User: Which surface of its target, the uncharacterized isomerase mll1393 from Mesorhizobium japonicum, does this nanobody cover?

Target: MQTRNYLLYDVFTTERLAGNPLAVVLDCKGLDTIAMQAIAREFNLSETVFVLPPDNPKHKNRIRIFTPDYEMPFAGHPTVGSAIALAELAGESGAGIFVLEENIGPVRCAVSRHDGAAFAEFDLAKLPEPLQLEADPQAIGAALGLAPHEIGFENHRVAFWSAGVPYVTIPVANLEAAGRIRLDNQAWSELAPRKSEWAFASPYVYCRETVNHESAFHVRMIVPGTPSYEDPATGSAAAAFAGAIMHFDAPTDGISQLWIEQGLEMGRPSRIRLELTVQGGKLASARIGGHAVKVADGKLFI

Starting nanobody: ELQLVESGGGLVQAGGSLTVSCAASGFSFNRNAMGWSRQAPGKERELVASISDGGSTYYADTVKGRFTISRDNAKNTLYLQMNSLKPEDTAMYYCARDNYGRWDYPQFDLWGQGTQVTVSG

Predicted complex (target, then binder):
Amino acid sequence: MQTRNYLLYDVFTTERLAGNPLAVVLDCKGLDTIAMQAIAREFNLSETVFVLPPDNPKHKNRIRIFTPDYEMPFAGHPTVGSAIALAELAGESGAGIFVLEENIGPVRCAVSRHDGAAFAEFDLAKLPEPLQLEADPQAIGAALGLAPHEIGFENHRVAFWSAGVPYVTIPVANLEAAGRIRLDNQAWSELAPRKSEWAFASPYVYCRETVNHESAFHVRMIVPGTPSYEDPATGSAAAAFAGAIMHFDAPTDGISQLWIEQGLEMGRPSRIRLELTVQGGKLASARIGGHAVKVADGKLFI
Amino acid sequence: ELQLVESGGGLVQAGGSLTVSCAASGFSFNRNAMGWSRQAPGKERELVASISDGGSTYYADTVKGRFTISRDNAKNTLYLQMNSLKPEDTAMYYCARDNYGRWDYPQFDLWGQGTQVTVSG
């Protein structure tokens, strides 16, 4: 019987019992894919990370990221949470930069302290691009239980964006509208664009009105399914959303940092920082970042 | 109303072949991934095969090389061609709609009533 140590972190939060939970399993050399998938199913969190030695000795580590059902090539909160967890495990209290090897490729992570809490960010490997949307925006609103006048604000309209994982970005009038959404799974399956050959893209609902005055946007992301699942904090969706922000808000040249609040309705308040670097009216680079806090550690008897 | 109706089950001798089919109605069949699962007496339901809307396929190890899943989007019909049948393939075979799963862990949200396949000898 071998044991593996694990850490539990809450990601995109400075408060325990909020944000998006992450299990980080240490010293995973010798575990095969079937074992990793079984352990991820046991934890039953959005994702579980398995820490491995790097292929390139100049890199910090290799990580593999699993949902309870399958392996992912990359995911936002696992990258942020792993970067922080590995830095803290190594006793590193100051600013640092290192590379995590993920199935999508090497990911450069910056870890620091921000407002007295651990913070990590990484550059997007792929900037958001617009995708063709065939669905009627009013039908999309109806699939969320909203009237047509509740869809949109200012110049913001329903769109389809991807920075790797595509999302239907859906502006809604205000917090009251966002709070009332209820996904009609059957209606969504008839109108939604694909995120892959196997699945429909998820709705990413947003409004300008926010609960926290420091936030630029309030968002909700619902994974369609039977039953559907609301994610507390979705880094890949924030990455896609950067495209909508660039398109509709057209921020001026320079560096902008925006906090996006998520998870409030489902009871796990979260904050994602989106950094946009704009040059010549175009998005030159972007970063996703946030805090994470250790919740627990323990041993797996496997 | 949303329906999946299986047909083509029956009794077949070991080593034989059989095709089961599934007629879909009430939804846009061509927009969904689909799958076949089976349940043998006293056992849990298990995934047999799945197919994306574009034709990409997955097969459980126990049937790989012997079974072929296919679809005809014009006829809203899903098929499972079963060759080299063994007694352990005896089960109720269910057609299902897969909305959000992966090829090896589908999220089935609509099921048929099933068709019985019995392999003797």
């Amino acid at each position: 019987m071998q044991t593996r140590n694990y850490l539990l972190y809450d990601v995109f939060t400075t408060e325990r019992l909020a944000g998006n939970p992450l299990a980080v399993v240490l010293d995973c050399k010798g575990l095969d894919t079937i074992a990793m998938q079984a352990i991820a199913r046991e934890f039953n969190l959005s994702e579980t990370v398995f820490v491995l030695p790097p292929d390139n000795p100049k890199h910090k580590n290799r990580i593999r990221i699993f949902t309870p059902d399958y392996e992912m090539p990359f995911a936002g909160h696992p990258t942020v949470g792993s970067a922080i967890a590995l830095a803290e495990l190594a006793g590193e209290s100051g600013a640092g930069i290192f590379v995590l090897e993920e199935n999508i490729g090497p990911v450069r992570c910056a870890v620091s302290r921000h407002d007295g809490a651990a913070f990590a960010e990484f550059d997007l490997a792929k900037l958001p691009e617009p995708l063709q949307l065939e669905a009627d925006p009013q039908a999309i609103g109806a699939a969320l239980g909203l009237a047509p006048h509740e869809i949109g604000f200012e110049n913001h309209r329903v769109a389809f964006w991807s920075a790797g994982v595509p999302y239907v970005t859906i502006p809604v009038a205000n917090l009251e509208a966002a709070g009332r959404i209820r996904l009609d799974n059957q209606a969504w399956s008839e109108l939604a664009p694909r995120k892959s050959e196997w699945a429909f893209a998820s709705p990413y609902v947003y409004c300008r009105e926010t609960v926290n005055h420091e936030s630029a946007f309030h968002v909700r992301m619902i994974v369609p399914g039977t039953p559907s699942y609301e994610d507390p904090a979705t880094g890949s969706a924030a990455a896609a959303f950067a495209g909508a922000i660039m398109h509709f808000d057209a921020p001026t040249d320079g560096i902008s940092q925006l906090w996006i609040e998520q998870g409030l309705e489902m009871g796990r308040p979260s904050r994602i920082r989106l950094e946009l670097t704009v040059q010549g009216g175009k998005l030159a680079s972007a970063r996703i970042g946030g805090h994470a806090v250790k919740v627990a550690d323990g041993k797996l008897f496997i | 109303e949303l329906q999946l109706v299986e047909s083509g089950g029956g009794l077949v001798q070991a080593g034989g072949s059989l095709t089961v089919s599934c007629a879909a109605s009430g939804f846009s069949f061509n927009r969904n991934a689909m799958g076949w699962s089976r349940q043998a007496p006293g056992k849990e339901r298990e995934l047999v095969a799945s197919i994306s809307d574009g034709g990409s396929t997955y097969y459980a190890d126990t049937v790989k090389g012997r079974f072929t899943i296919s679809r005809d989007n014009a006829k809203n019909t899903l098929y499972l061609q079963m060759n080299s049948l063994k007694p352990e393939d005896t089960a109720m075979y269910y057609c299902a709609r897969d909305n959000y799963g992966r090829w090896d862990y589908p999220q089935f949200d609509l099921w048929g009533q099933g068709t019985q396949v019995t392999v003797s000898g």

Expert: Mainly a helix carrying target Q186 and E190, and loops around target W198, G225 and Y70. All structures and effects on binding here are computed predictions, not measurements.

User: Taking the start as our reference, does S50→I weaken the interaction?

Expert: No, the predicted interaction is essentially unaffected, so the reference stays. In CDR2, isoleucine rests against target W198 as serine does.

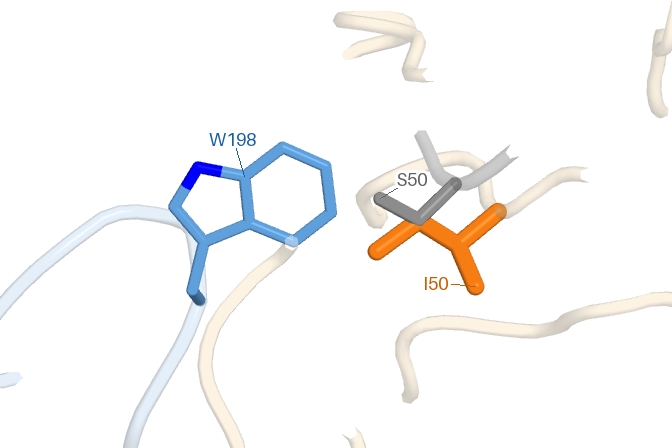
S50→I beside target W198, with the old side chain gray, the new one orange and the target blue. Each close-up shows one of several predicted models, with close polar atoms joined by dashes; a bond that most other predictions lack is treated as absent in the text.

User: Identify the impact of A33→W.

Expert: Predicted binding strength falls sharply. A33 in CDR1 lies against target W198, and the mutant cannot be placed reliably. There is probably no room for a second large ring.

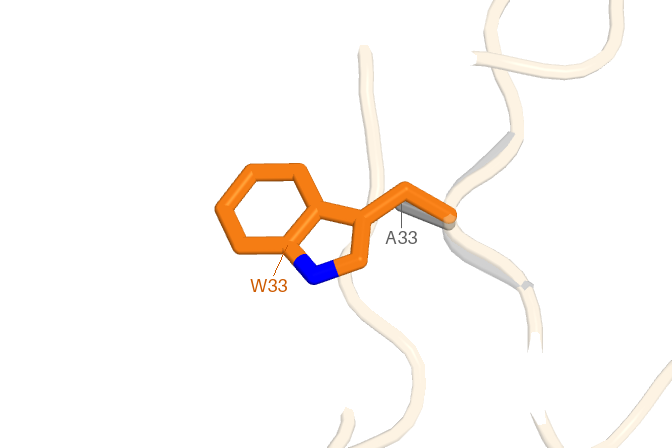
A33→W, with the old binder laid onto the new pose.

User: S50→G: good idea or bad idea?

Expert: Good idea; predicted affinity rises greatly, making this the reference. Glycine only grazes target W198, and the binder shifts. Its Y58 now meets W198, while its N99 contacts target G225 and hydrogen-bonds to the T226 backbone. Some contacts with the target helix are lost. Removing the side chain may let the binder settle around W198.

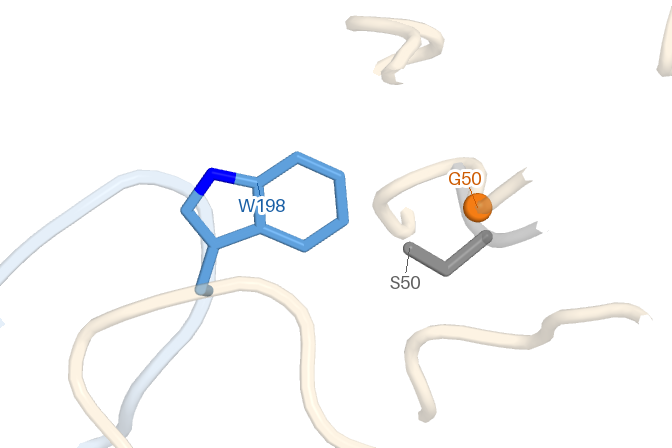
S50→G beside target W198.

User: Where does R31→Y + Q107→H stand?

Expert: Far behind the reference in predicted binding, with no dependable pose. R31 in CDR1 hydrogen-bonds to the backbone of target S189 and A192 and lies against F200, whereas Q107 in CDR3 has no steady contact. Losing arginine is the likelier cause, though the pair does not isolate it.

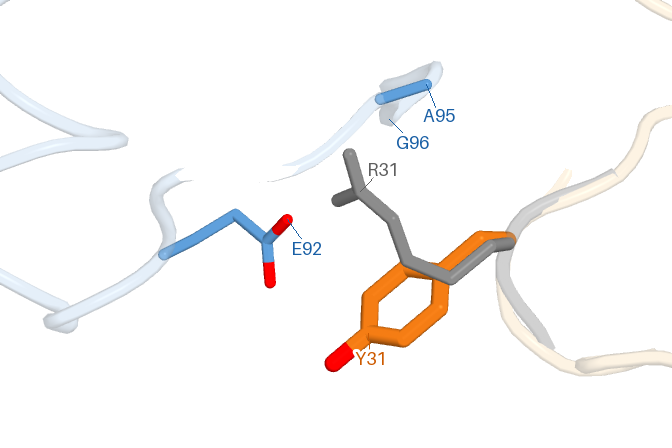
R31→Y near target E92, A95 and G96, with the old binder overlaid on the new pose.

User: Does R31→G + N32→S weaken the interaction?

Expert: Yes, the modelled interaction is much weaker, and the pose is again uncertain. Glycine cannot supply arginine's side-chain hydrogen bonds. Its CDR1 neighbour N32 only brushes target R194, but that mutation may contribute too.

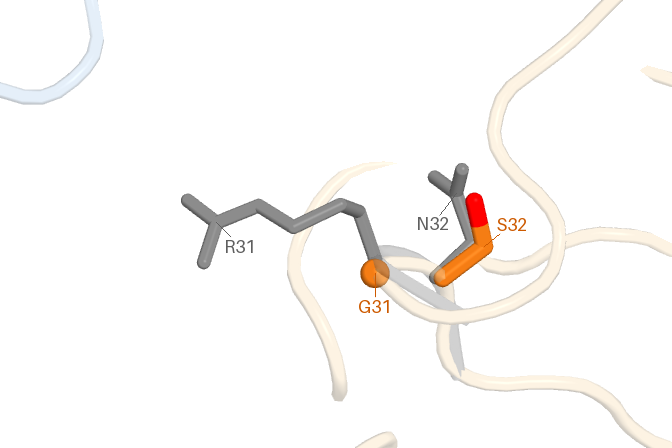
R31→G + N32→S, with the old binder overlaid on the new pose.

User: What is the impact of F27→N + W103→F?

Expert: Predicted binding strength is about the same, so neither is kept. In CDR1, N27 sits against target Q186, which phenylalanine hardly reaches. In CDR3, either ring at 103 only skims target W198 and A199. Elsewhere, gains may offset losses: binder D104 gains a hydrogen bond to target Y70, while binder S28 loses its bond to target E190.

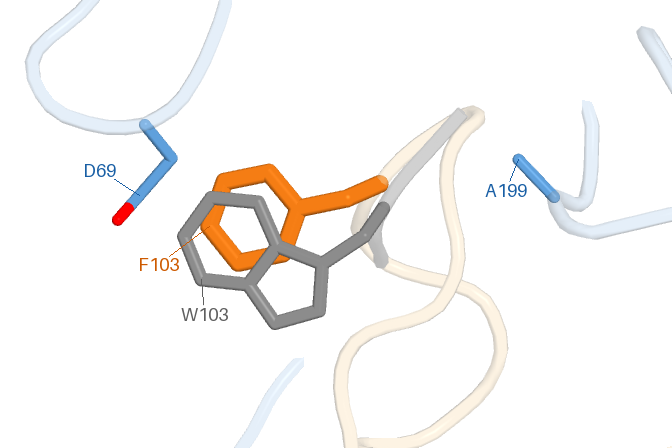
W103→F with target D69 and A199.

User: Is S28→T + W103→Y a good idea?

Expert: Modestly so; predicted affinity rises slightly, and this becomes the reference. T28 in CDR1 keeps the hydrogen bond to target E190 and also packs against it, plausibly through its extra methyl group. Binder Y103 stays at the margin of target W198 and A199. Neither mutation can be credited alone.

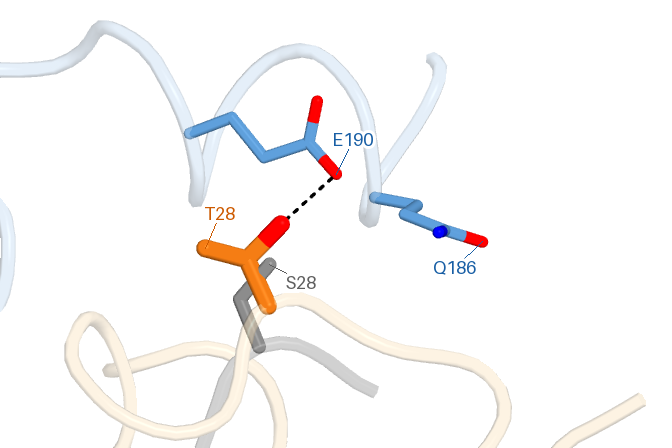
S28→T with target Q186 and E190.

User: How does I51→L + S56→V compare with the reference?

Expert: Level in predicted binding, so the reference stays. Both are in CDR2. Position 51 scarcely reaches target W198 either way, and valine replaces serine's hydrogen bond to target E197 with packing. That bond appears dispensable in this pairing.

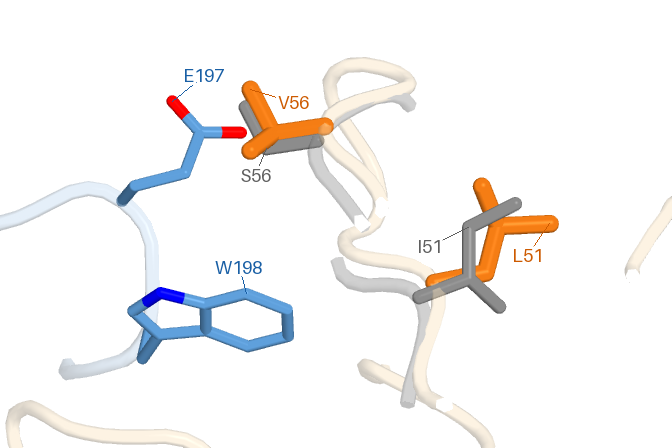
I51→L + S56→V with target E197 and W198.

User: Does N99→Q weaken the interaction?

Expert: Yes, predicted binding weakens greatly. N99 in CDR3 sits against target G225 and bonds to the T226 backbone. Glutamine hydrogen-bonds to target Q186 instead. The amide is the same, but an extra methylene seems to spoil its fit against the loop.

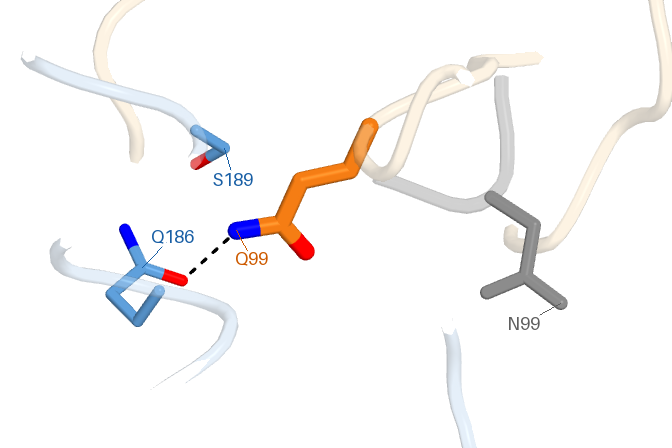
N99→Q near target Q186 and S189, with the old binder overlaid on the new pose.

User: Identify the impact of Q107→R + L110→Y.

Expert: Predicted binding strength increases, and both mutations join the reference. Neither old CDR3 residue holds a steady contact. Now R107 forms a salt bridge with target D69, while Y110 just brushes target T226. The charge pair is the likelier explanation, though it is not tested alone.

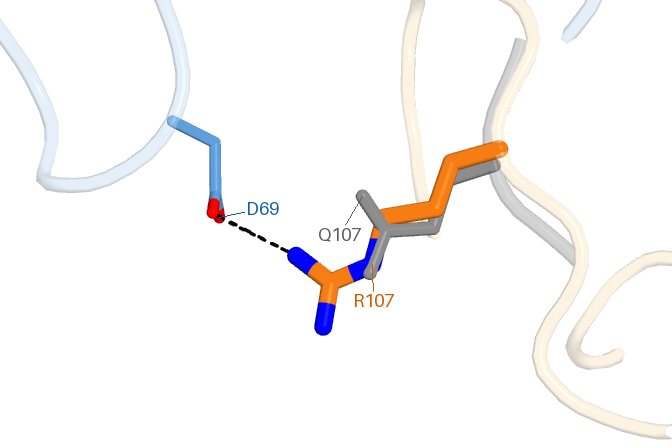
Q107→R with target D69.

User: D104→H: good or bad for binding?

Expert: Bad; predicted binding drops. This CDR3 position gives up its hydrogen bond to target S196 to bond and pack with target Y70. The exchange suggests that a small acidic group facing the serine suits this spot better.

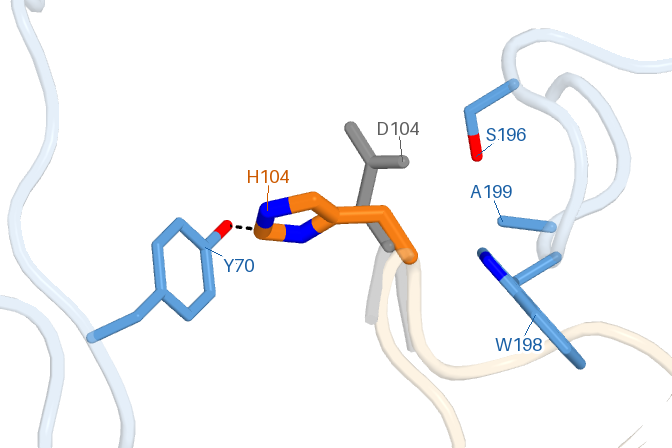
D104→H among target Y70, S196, W198 and A199.

User: Where does P106→S + R107→Q stand?

Expert: Far behind the reference, by prediction. CDR3 loses both proline's packing against target W198 and the salt bridge to target D69. The binder shifts, and its N99 leaves target G225 and T226 for F200. Earlier references also carry Q107, so losing the rigid proline probably adds to the damage.

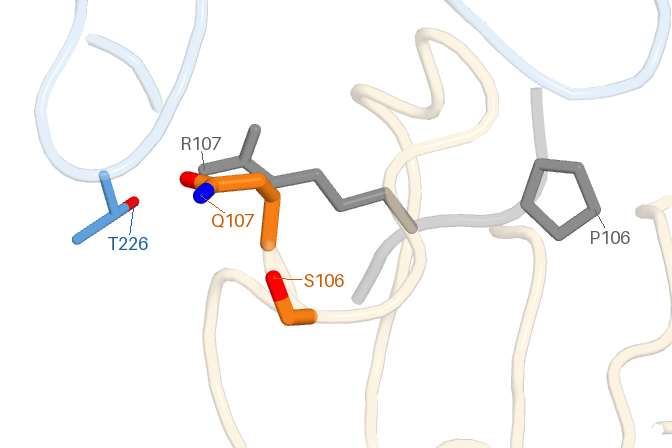
P106→S + R107→Q near target T226, with the old binder overlaid on the new pose.

User: Does R31→H + D104→L weaken the interaction?

Expert: Yes, it is predicted to be far weaker. Binder H31 still bonds to the target S189 backbone but loses A192, R194 and F200, perhaps for lack of reach. Binder L104 lies against target Y70 and K195, without the bond to S196. Either loss could matter.

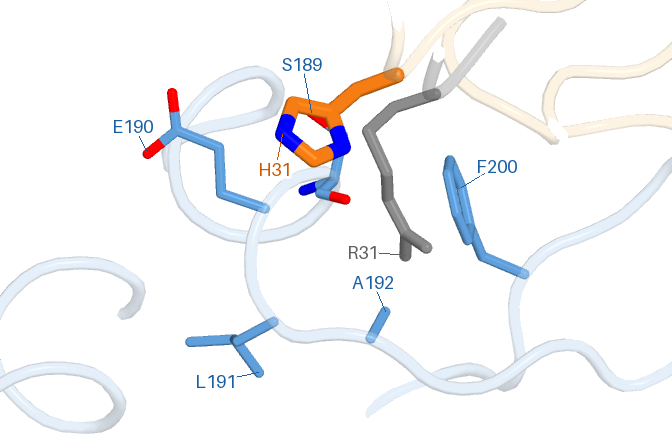
R31→H among target S189, E190, L191, A192 and F200.

User: What does N99→T + Y110→S do to binding strength?

Expert: Computed binding strength decreases steeply. Binder T99 loses the hold on target G225 and T226, only grazing Q186, S189 and F200. Binder S110 loses tyrosine's faint contact with T226. The resemblance to N99→Q points to position 99 without proving it.

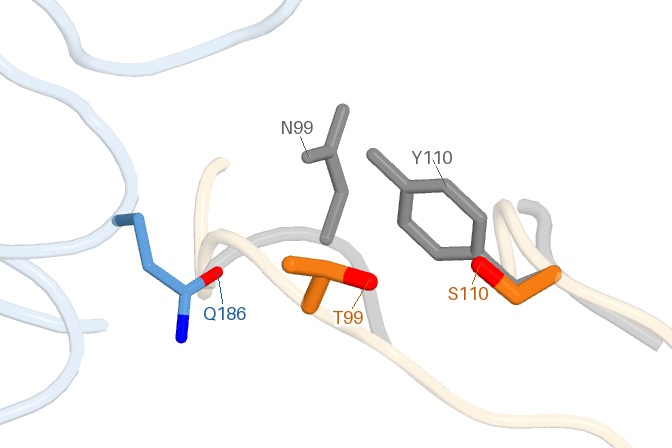
N99→T + Y110→S near target Q186, with the old binder overlaid on the new pose.

User: Which design is best overall?

Expert: The one carrying S28→T + S50→G + W103→Y + Q107→R + L110→Y. It is predicted to bind far better than the start, with a confidently modelled interface.

Its sequence: ELQLVESGGGLVQAGGSLTVSCAASGFTFNRNAMGWSRQAPGKERELVAGISDGGSTYYADTVKGRFTISRDNAKNTLYLQMNSLKPEDTAMYYCARDNYGRYDYPRFDYWGQGTQVTVSG

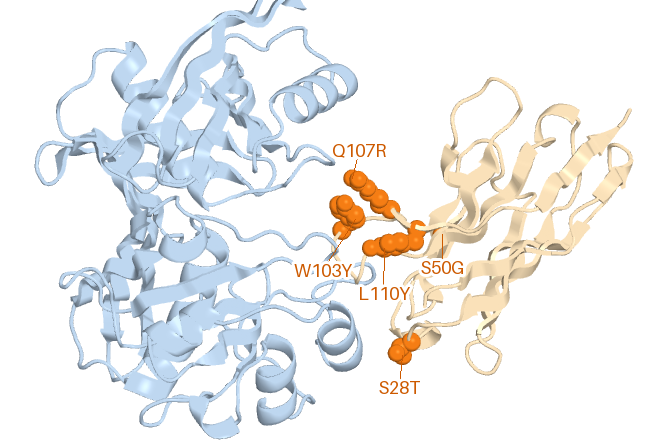
The final complex, with the target pale blue, the binder pale orange and side chains that differ from the start as orange spheres.

User: What does this target want from a binder?

Expert: The predictions favor a close fit around target W198, lined by binder A33, S52, Y58 and P106, with glycine at 50. At the target helix, they favor binder R31 donating hydrogen bonds to the backbone, and a small hydroxyl side chain at 28 facing target E190. In CDR3, they favor N99 against target G225 and T226, D104 toward target S196, and arginine at 107 opposite target D69.

Binder position 103 appears to accept different aromatic rings, and 27, 51 and 56 tolerate the paired changes tried. The predictions argue against bulk at 33, histidine at 104, and replacing R31, N99 or P106, although the evidence for R31 and P106 comes only from double mutants.